Designing an antibody Fv against a Pseudomonas Arm DNA-binding domain-containing protein

The target is an Arm DNA-binding domain-containing protein from Pseudomonas, possibly just one domain of it. Its site combines an arginine-rich helix with a neighboring hydrophobic patch.

Target sequence: MGTRMPLTALQVKNAAPRERDYGLADGGGLFLWIRAAGGKSWRFRFRLDAKQSHISLGTVDKVTLAQARGGCARFRRRLLRSYYQ

Starting Fv: VH: DVQLQESGPSLVKPSQTLSLTCSVTGDSITSDYWSWIRKFPGNRLEYMGYVSDSGNTFYNPSLKSRISITRDTSKNQYYLDLNSVTTEDTATYYCANDDFDYWGQGTLVTVSA VL: DIVLTQSPATLSVTPGNSVSLSCRASQSILRLLHWYQQKSHESPRLLIKYASTLESGIPSRFSGSGSGTDFTLSINSVETEDFGMYFCQQIDLLNSTFGGGTKLEIK

The predicted pose of the binder on its target:
């Protein structure tokens, strides 16, 4: 039920590489993606045309948690506006 | 019924800060994302960045931290500041809403000594 | 970074004929692409949203197609008011990229 919590900036900073790529969810389809090679990037999962899709928003050194959240909210707003057209 | 209008100087000297205002009518700037776009001589368009409905910003990395976008919700205006301009910043500057269906008329800014 | 390549750079057409304009992305952008018309001394005019959705008020002779990396704007029976620049735009969550444009001119 409410066991899933949004990421904190500290969690983003401290997320360490593992043997395989992995993701940490922020909610609403936003993930921090951590590559085994050590890079961290933002990914957003959503549905388009009844198909699950994803977009990368950029790396954590170029895109803050707040910007990533804002980008996802922006995209969801655009989809709602398109549906009501 | 949303209308956007750019205003500001048409001539800026190199090394100075280019400062523009976008005045928005027909909607509150707290209800959308608001963008700056510029068009260089030769018809190349560049997305510069936005200010969000909550006041958060994104800036195109190509601008190398020279850009600042701010807003004044009481005046329903948002602003572009571009620092340390060179002649390569000569362009027509546009403001636009997030769906890009409303654009200002554009303002030409020339950077020249 | 996504690069959008528009071709041809210039397209000459006799009014009444049909044309197609190409926009190609350097990697898949799904269908997250808009098309614009821009005439001299005017602001860009949104024509097509999300590859294929015609914007309200745009004549039905305009249409868009494609997904992934290859996109086309089609104009059936070009009219004299259609001459000008055409741009494609990739819609990202934060940033955006425009193509270099295609000039549509009278033959």
């Amino acid at each position: 039920m409410g066991t899933r919590m949004p990421l904190t900036a500290l969690q983003v900073k401290n997320a360490a590489p593992r043997e395989r790529d992995y993701g940490l969810a922020d909610g609403g389809g936003l993930f921090l993606w951590i590559r085994a090679a050590g890079g961290k990037s933002w990914r957003f999962r959503f549905r388009l045309d009844a198909k699950q899709s994803h977009i990368s928003l950029g790396t954590v050194d170029k895109v803050t948690l707040a910007q990533a959240r804002g980008g996802c909210a922006r995209f969801r707003r655009r989809l709602l506006r398109s549906y009501y057209q | 019924d949303v209308q956007l209008q750019e205003s500001g100087p048409s001539l800026v000297k190199p090394s100075q800060t280019l400062s523009l205002t976008c005045s928005v009518t027909g909607d509150s700037i707290t209800s959308d994302y608001w963008s700056w776009i510029r068009k260089f001589p030769g018809n190349r368009l560049e997305y510069m960045g936005y200010v969000s409905d909550s006041g958060n910003t994104f800036y195109n990395p190509s601008l190398k931290s020279r850009i600042s976008i701010t807003r004044d919700t009481s005046k329903n205006q948002y602003y572009l500041d571009l620092n340390s301009v060179t002649t390569e910043d000569t362009a027509t500057y546009y403001c636009a809403n997030d769906d890009f269906d409303y654009w200002g008329q554009g303002t030409l800014v020339t950077v020249s000594a | 970074d996504i690069v959008l390549t528009q071709s041809p750079a210039t397209l000459s057409v006799t009014p009444g004929n049909s044309v197609s304009l190409s926009c190609r992305a350097s990697q898949s952008i799904l269908r997250l692409l808009h098309w614009y018309q821009q005439k001299s001394h005017e602001s860009p005019r949104l024509l097509i949203k999300y590859a294929s959705t015609l914007e309200s008020g745009i004549p039905s002779r305009f249409s868009g197609s494609g997904s992934g990396t290859d996109f086309t704007l089609s104009i059936n029976s070009v009219e004299t008011e259609d001459f000008g620049m055409y741009f494609c735009q990739q819609i990202d969550l934060l940033n955006s990229t425009f193509g270099g444009g295609t000039k549509l001119e009278i033959k």

Numbering is sequential along each chain, rather than by an antibody scheme. Binder residues are marked heavy or light, and all others are the target's. The helix presents R74, R77, R78 and R81, while its F75 joins strand residues F46, L48, I55 and L57 in the patch. All structures and binding outcomes here are computed, not measured. Each round mutates the incumbent, the best design so far.

Round 1 tries heavy Y33→K and light Y50→F. The heavy tyrosine lies against R74 and R77 and hydrogen-bonds to the G70 backbone; the light one touches S82. The modeled complex suggests that the pair greatly loosens binding, so the start stays. No reliable pose emerges, though lysine beside arginines plausibly causes repulsion.

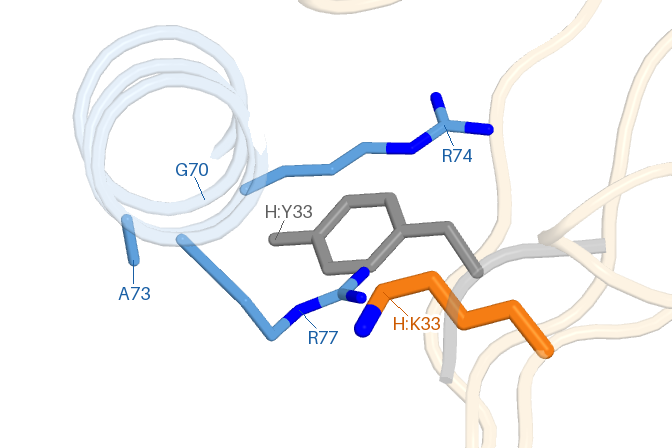
Heavy Y33→K, with the old side chain gray, the new one orange, and target G70, R74 and R77 blue. These views use one predicted model apiece and draw its polar contacts as dashes; the discussion ignores those that don't recur across predictions.

Round 2 combines heavy D53→R, heavy F58→Y and light L93→P. The aspartate pairs with R77, the phenylalanine grazes Q67, and the leucine contacts F44, I55, L57, G71, C72 and F75. Predicted binding gets better, and this becomes the incumbent. Proline gives up F44 and C72 but keeps the rest, including a backbone hydrogen bond to R74, and may stiffen the loop. Heavy Y58 still only grazes Q67. Heavy R53 lies against R77 despite their like charges, while heavy D32 gains a salt bridge there. No single mutation can take the credit.

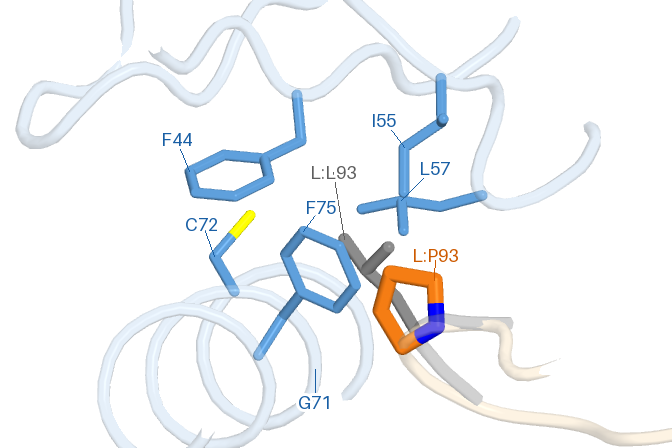
Light L93→P among target F44, I55, L57 and F75.

Round 3 applies heavy D99→N, light L30→V and light L32→S, replacing a salt bridge to R81 and contacts with L48 and F75, respectively. Binding is expected to weaken, and the incumbent stands. Asparagine only brushes R81, valine moves to S53, and serine still meets F75. Lost charge and reduced hydrophobic surface are both plausible costs.

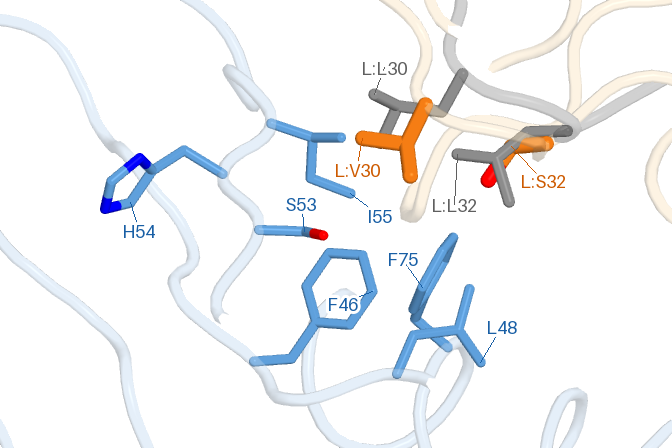
Light L30→V and light L32→S near target L48, S53 and F75.

Round 4 introduces heavy Y33→D and light I91→L. The tyrosine rests on R74 and R77, and the isoleucine scarcely reaches F75 and R78. From what the model says, the pair likely enhances binding, and both are carried forward. Heavy D33 forms salt bridges with R74 and R77, light L91 settles against R78, and heavy D98 gains a bridge to R81. Charge matching probably contributes, consistent with the lysine in round 1.

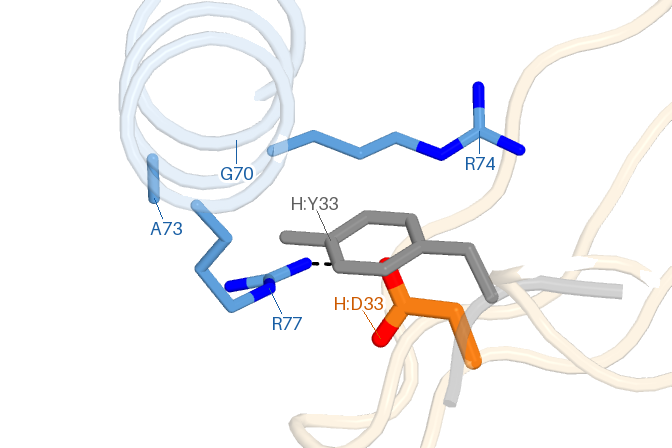
Heavy Y33→D beside target R74 and R77.

Round 5 tests heavy S35→Y, light L30→D and light D92→T. The serine grazes R74, the leucine covers F46 and L48, and the aspartate's backbone bonds to R78. Carrying these, the binder is predicted to be severely impaired, and they are dropped. The pose shifts: tyrosine hydrogen-bonds to R74 and R78, the new aspartate to S53, and threonine meets I55, but earlier bonds to Q67, R74 and R78 disappear. Placing charge against F46 may add to the cost.

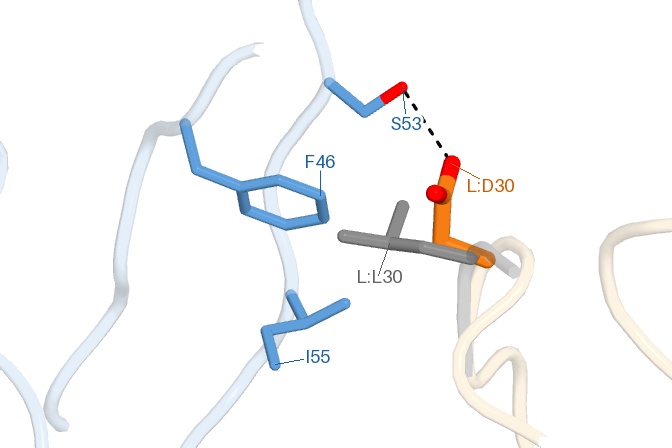
Light L30→D near target F46, S53 and I55, with the old binder laid onto the new pose.

Round 6 makes heavy Y50→M, at a contact with R74, and light Y50→H, at contacts with R78, R81 and S82. Computed affinity is lower than the incumbent's. Methionine still touches R74, but histidine loses R78. Broad tyrosine rings may support arginine side chains better.

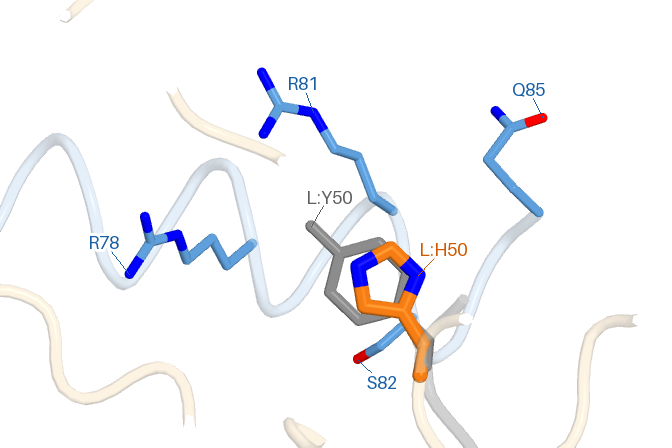
Light Y50→H with target R78, R81, S82 and Q85.

Round 7 makes heavy S52→E alone, where serine has no consistent target contact. The modeled complex suggests tighter binding, giving a new incumbent. Glutamate merely brushes G70, while light L91 gains a backbone hydrogen bond to R78. Direct contacts do not explain the gain; longer-range attraction to the positive helix might.

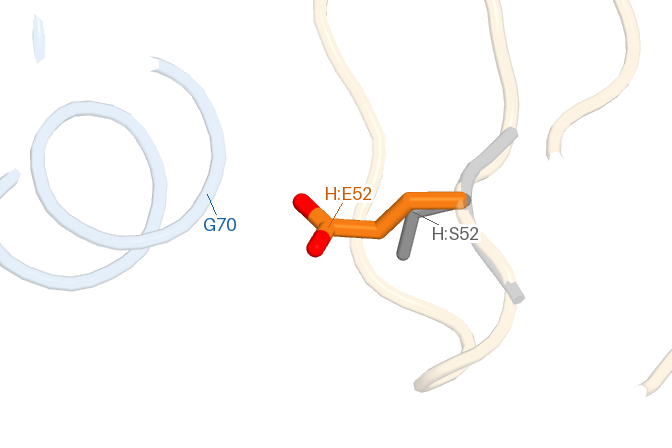
Heavy S52→E near target G70.

Round 8 tries heavy D98→N, where aspartate forms salt bridges with R74, R77, R78 and R81. Predicted binding gets worse, so aspartate stays. Asparagine hydrogen-bonds to R74 and R78 but cannot form salt bridges. Since the two side chains are nearly the same shape, this single mutation points to charge as what matters.

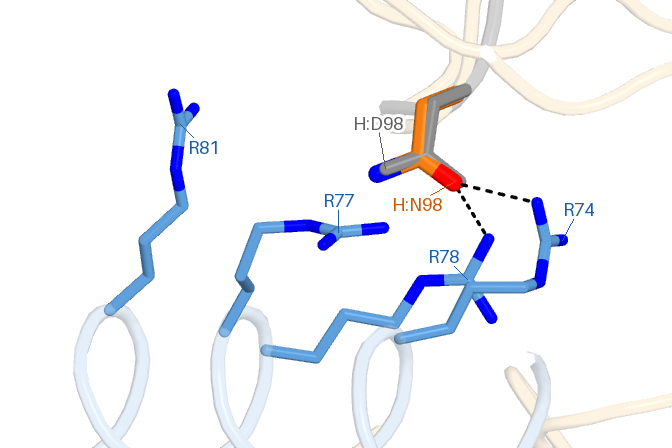
Heavy D98→N among target R74, R77, R78 and R81.

Round 9 applies heavy D33→Y, heavy F100→G and light P93→I. The aspartate bridges R74 and R77, the phenylalanine skims R78, and the proline sits on I55, G71, R74 and F75. In the model, binding should weaken, and the incumbent holds. Isoleucine reaches F44, L57 and C72, but tyrosine trades the salt bridges for packing and a bond to the G70 backbone. That trade, or glycine's flexibility, may outweigh the added contact.

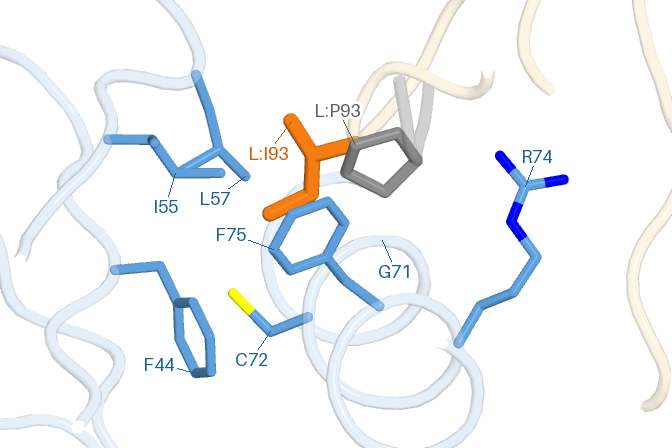
Light P93→I with target F44, I55, L57, C72 and F75.

Round 10 combines heavy Y58→R, light L32→P and light P93→M. The tyrosine touches Q67, the leucine F75 and R78, and the proline the patch and R74. The model says the set likely diminishes binding, so it is discarded. Arginine hydrogen-bonds to Q67 and the K62 backbone, and methionine spreads across the patch. However, light P32 loses F75, and light 91 and 93 lose their backbone bonds to R78 and R74, which may matter more.

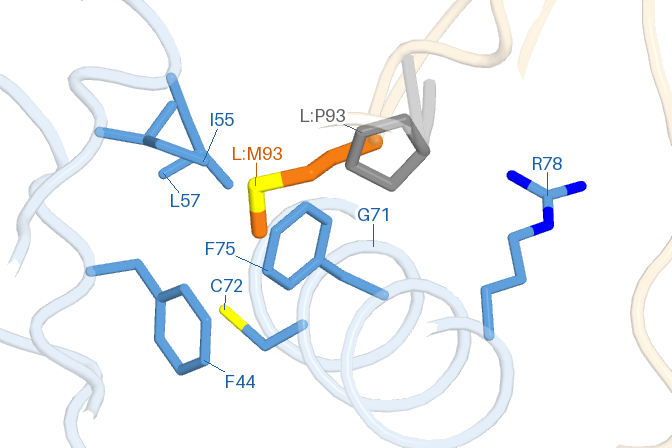
Light P93→M with target F44, I55, L57 and F75.

Round 11 tests light L32→M, where leucine lies against F75 and R78. Carrying it, the binder is about unchanged in predicted binding, and leucine is kept. Methionine additionally reaches L79 and S82, perhaps offset by the cost of ordering a flexible side chain.

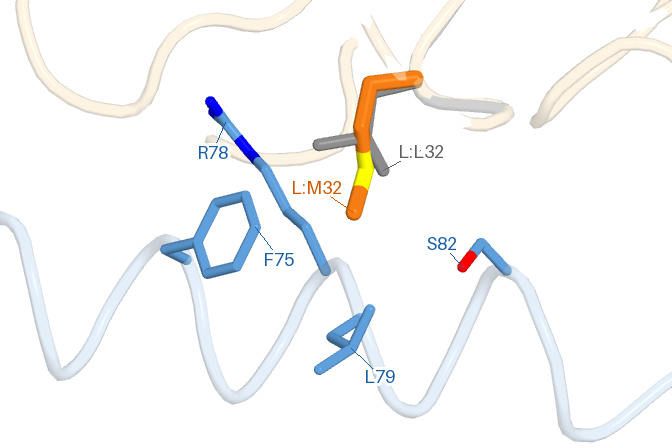
Light L32→M beside target F75, R78, L79 and S82.

Round 12 introduces heavy Y50→R, light L30→I and light P93→V. The tyrosine rests on R74, the leucine on F46 and F75, and the proline on the patch. Computed affinity is far lower than the incumbent's. Isoleucine and valine both retain hydrophobic contacts, but the new arginine crowds R74, and heavy-chain contacts with Q67 vanish. Repulsion is a reasonable suspect, though it is not isolated.

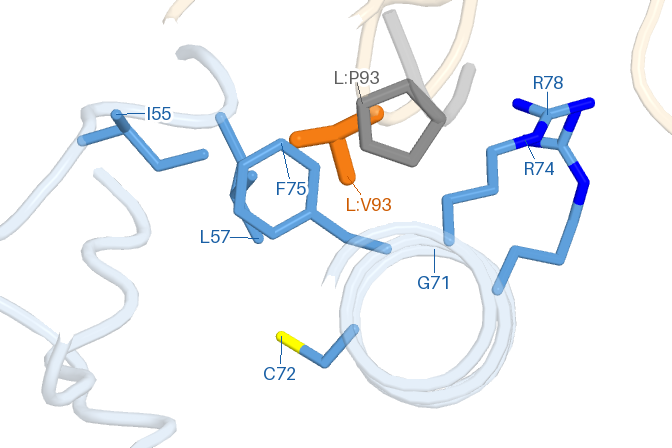
Light P93→V near target I55, L57, R74 and F75.

Round 13 makes light L30→F, light R31→H and light Y50→W. The leucine touches F46 and F75, the arginine grazes S82, and the tyrosine spans R78, R81 and S82. The modeled complex suggests looser binding, so none is kept. Phenylalanine covers more of the patch, histidine hydrogen-bonds to S82, and tryptophan exchanges R81 for Q85. These contacts do not readily explain the loss.

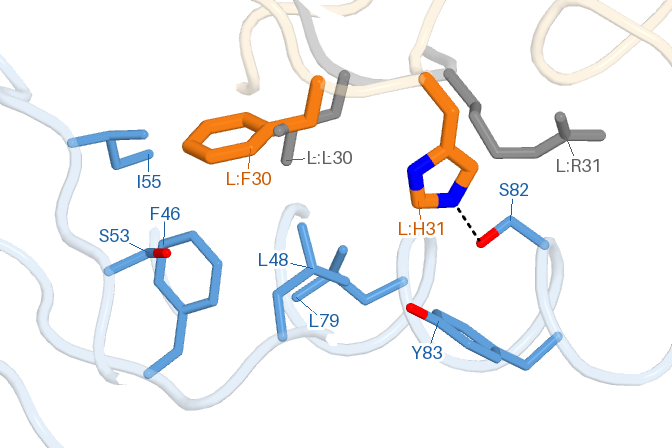
Light L30→F and light R31→H with target F46, L48, I55 and S82.

Round 14 tries light L91→D, light P93→L and light L94→I. In that order, the old residues bond to R78 through the backbone, sit on the patch, and touch L57 and V63. Predicted binding gets much worse, and the incumbent stands. Aspartate forms a salt bridge with R78 and isoleucine keeps the old contacts, but light L93 holds only F75, and heavy D98 loses its bridges to R77 and R81. The light-chain loop may be seated less well.

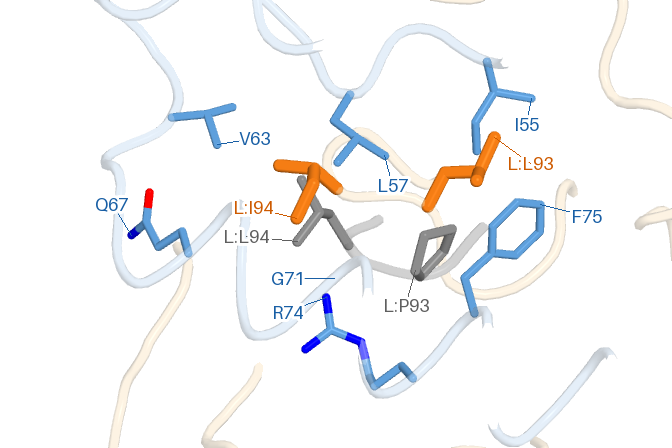
Light P93→L and light L94→I near target I55, L57, V63 and F75.

Round 15 applies light L91→D alone, again replacing the leucine whose backbone bonds to R78. Binding is expected to weaken sharply, so leucine stays. The salt bridge to R78 appears, but light 91 and 92 both lose their backbone bonds to it. The ion pair probably cannot repay those bonds and the cost of stripping water from a carboxylate. This mutation could account for much of round 14.

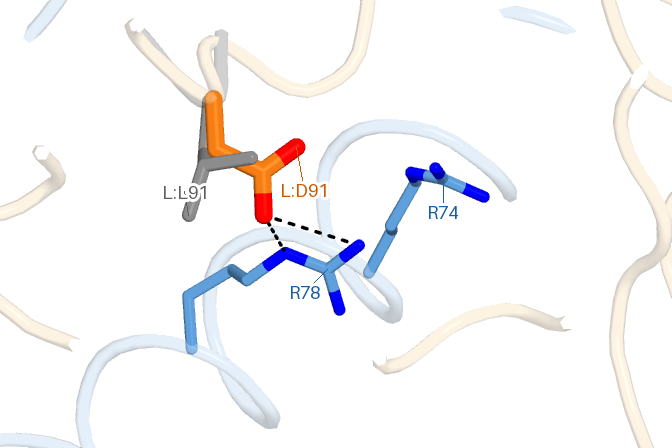
Light L91→D beside target R74 and R78.

The best design is the incumbent from round 7, carrying heavy Y33→D, S52→E, D53→R and F58→Y with light I91→L and L93→P. It is predicted to bind far better than the start, and its interface is modeled with confidence.

Final Fv: VH: DVQLQESGPSLVKPSQTLSLTCSVTGDSITSDDWSWIRKFPGNRLEYMGYVERSGNTYYNPSLKSRISITRDTSKNQYYLDLNSVTTEDTATYYCANDDFDYWGQGTLVTVSA VL: DIVLTQSPATLSVTPGNSVSLSCRASQSILRLLHWYQQKSHESPRLLIKYASTLESGIPSRFSGSGSGTDFTLSINSVETEDFGMYFCQQLDPLNSTFGGGTKLEIK

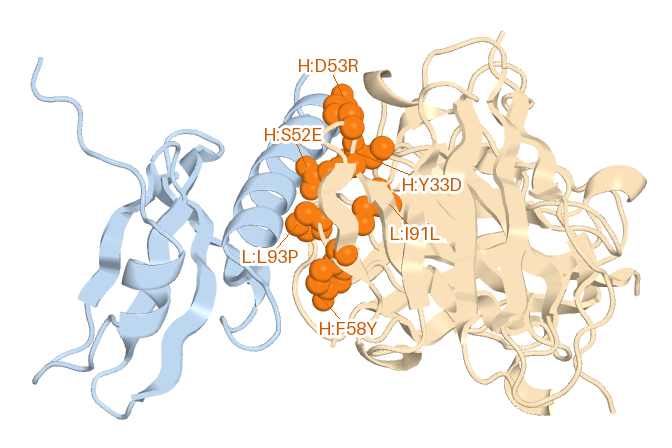
The whole final complex, with the target pale blue, the binder pale orange, and side chains that differ from the start as orange spheres.

The predictions favor acidic heavy-chain residues facing the arginine helix: heavy D33, D98 and D99 for salt bridges, with heavy E52 nearby. Single mutations support heavy D98 and E52 most directly. On the hydrophobic side, they favor leucines at light 30 and 94, leucine or methionine at light 32, and proline at light 93, although that proline is never tested alone. They also favor keeping tyrosine at heavy 50 and light 50, and preserving the backbone bonds from light 91 through 93 to R78 and R74.

The predictions argue against aspartate at light 91 and, less certainly, against positive charge at heavy 33 or heavy 50 and negative charge at light 30. Extra contact from a larger side chain is not, by itself, a sign of better predicted binding.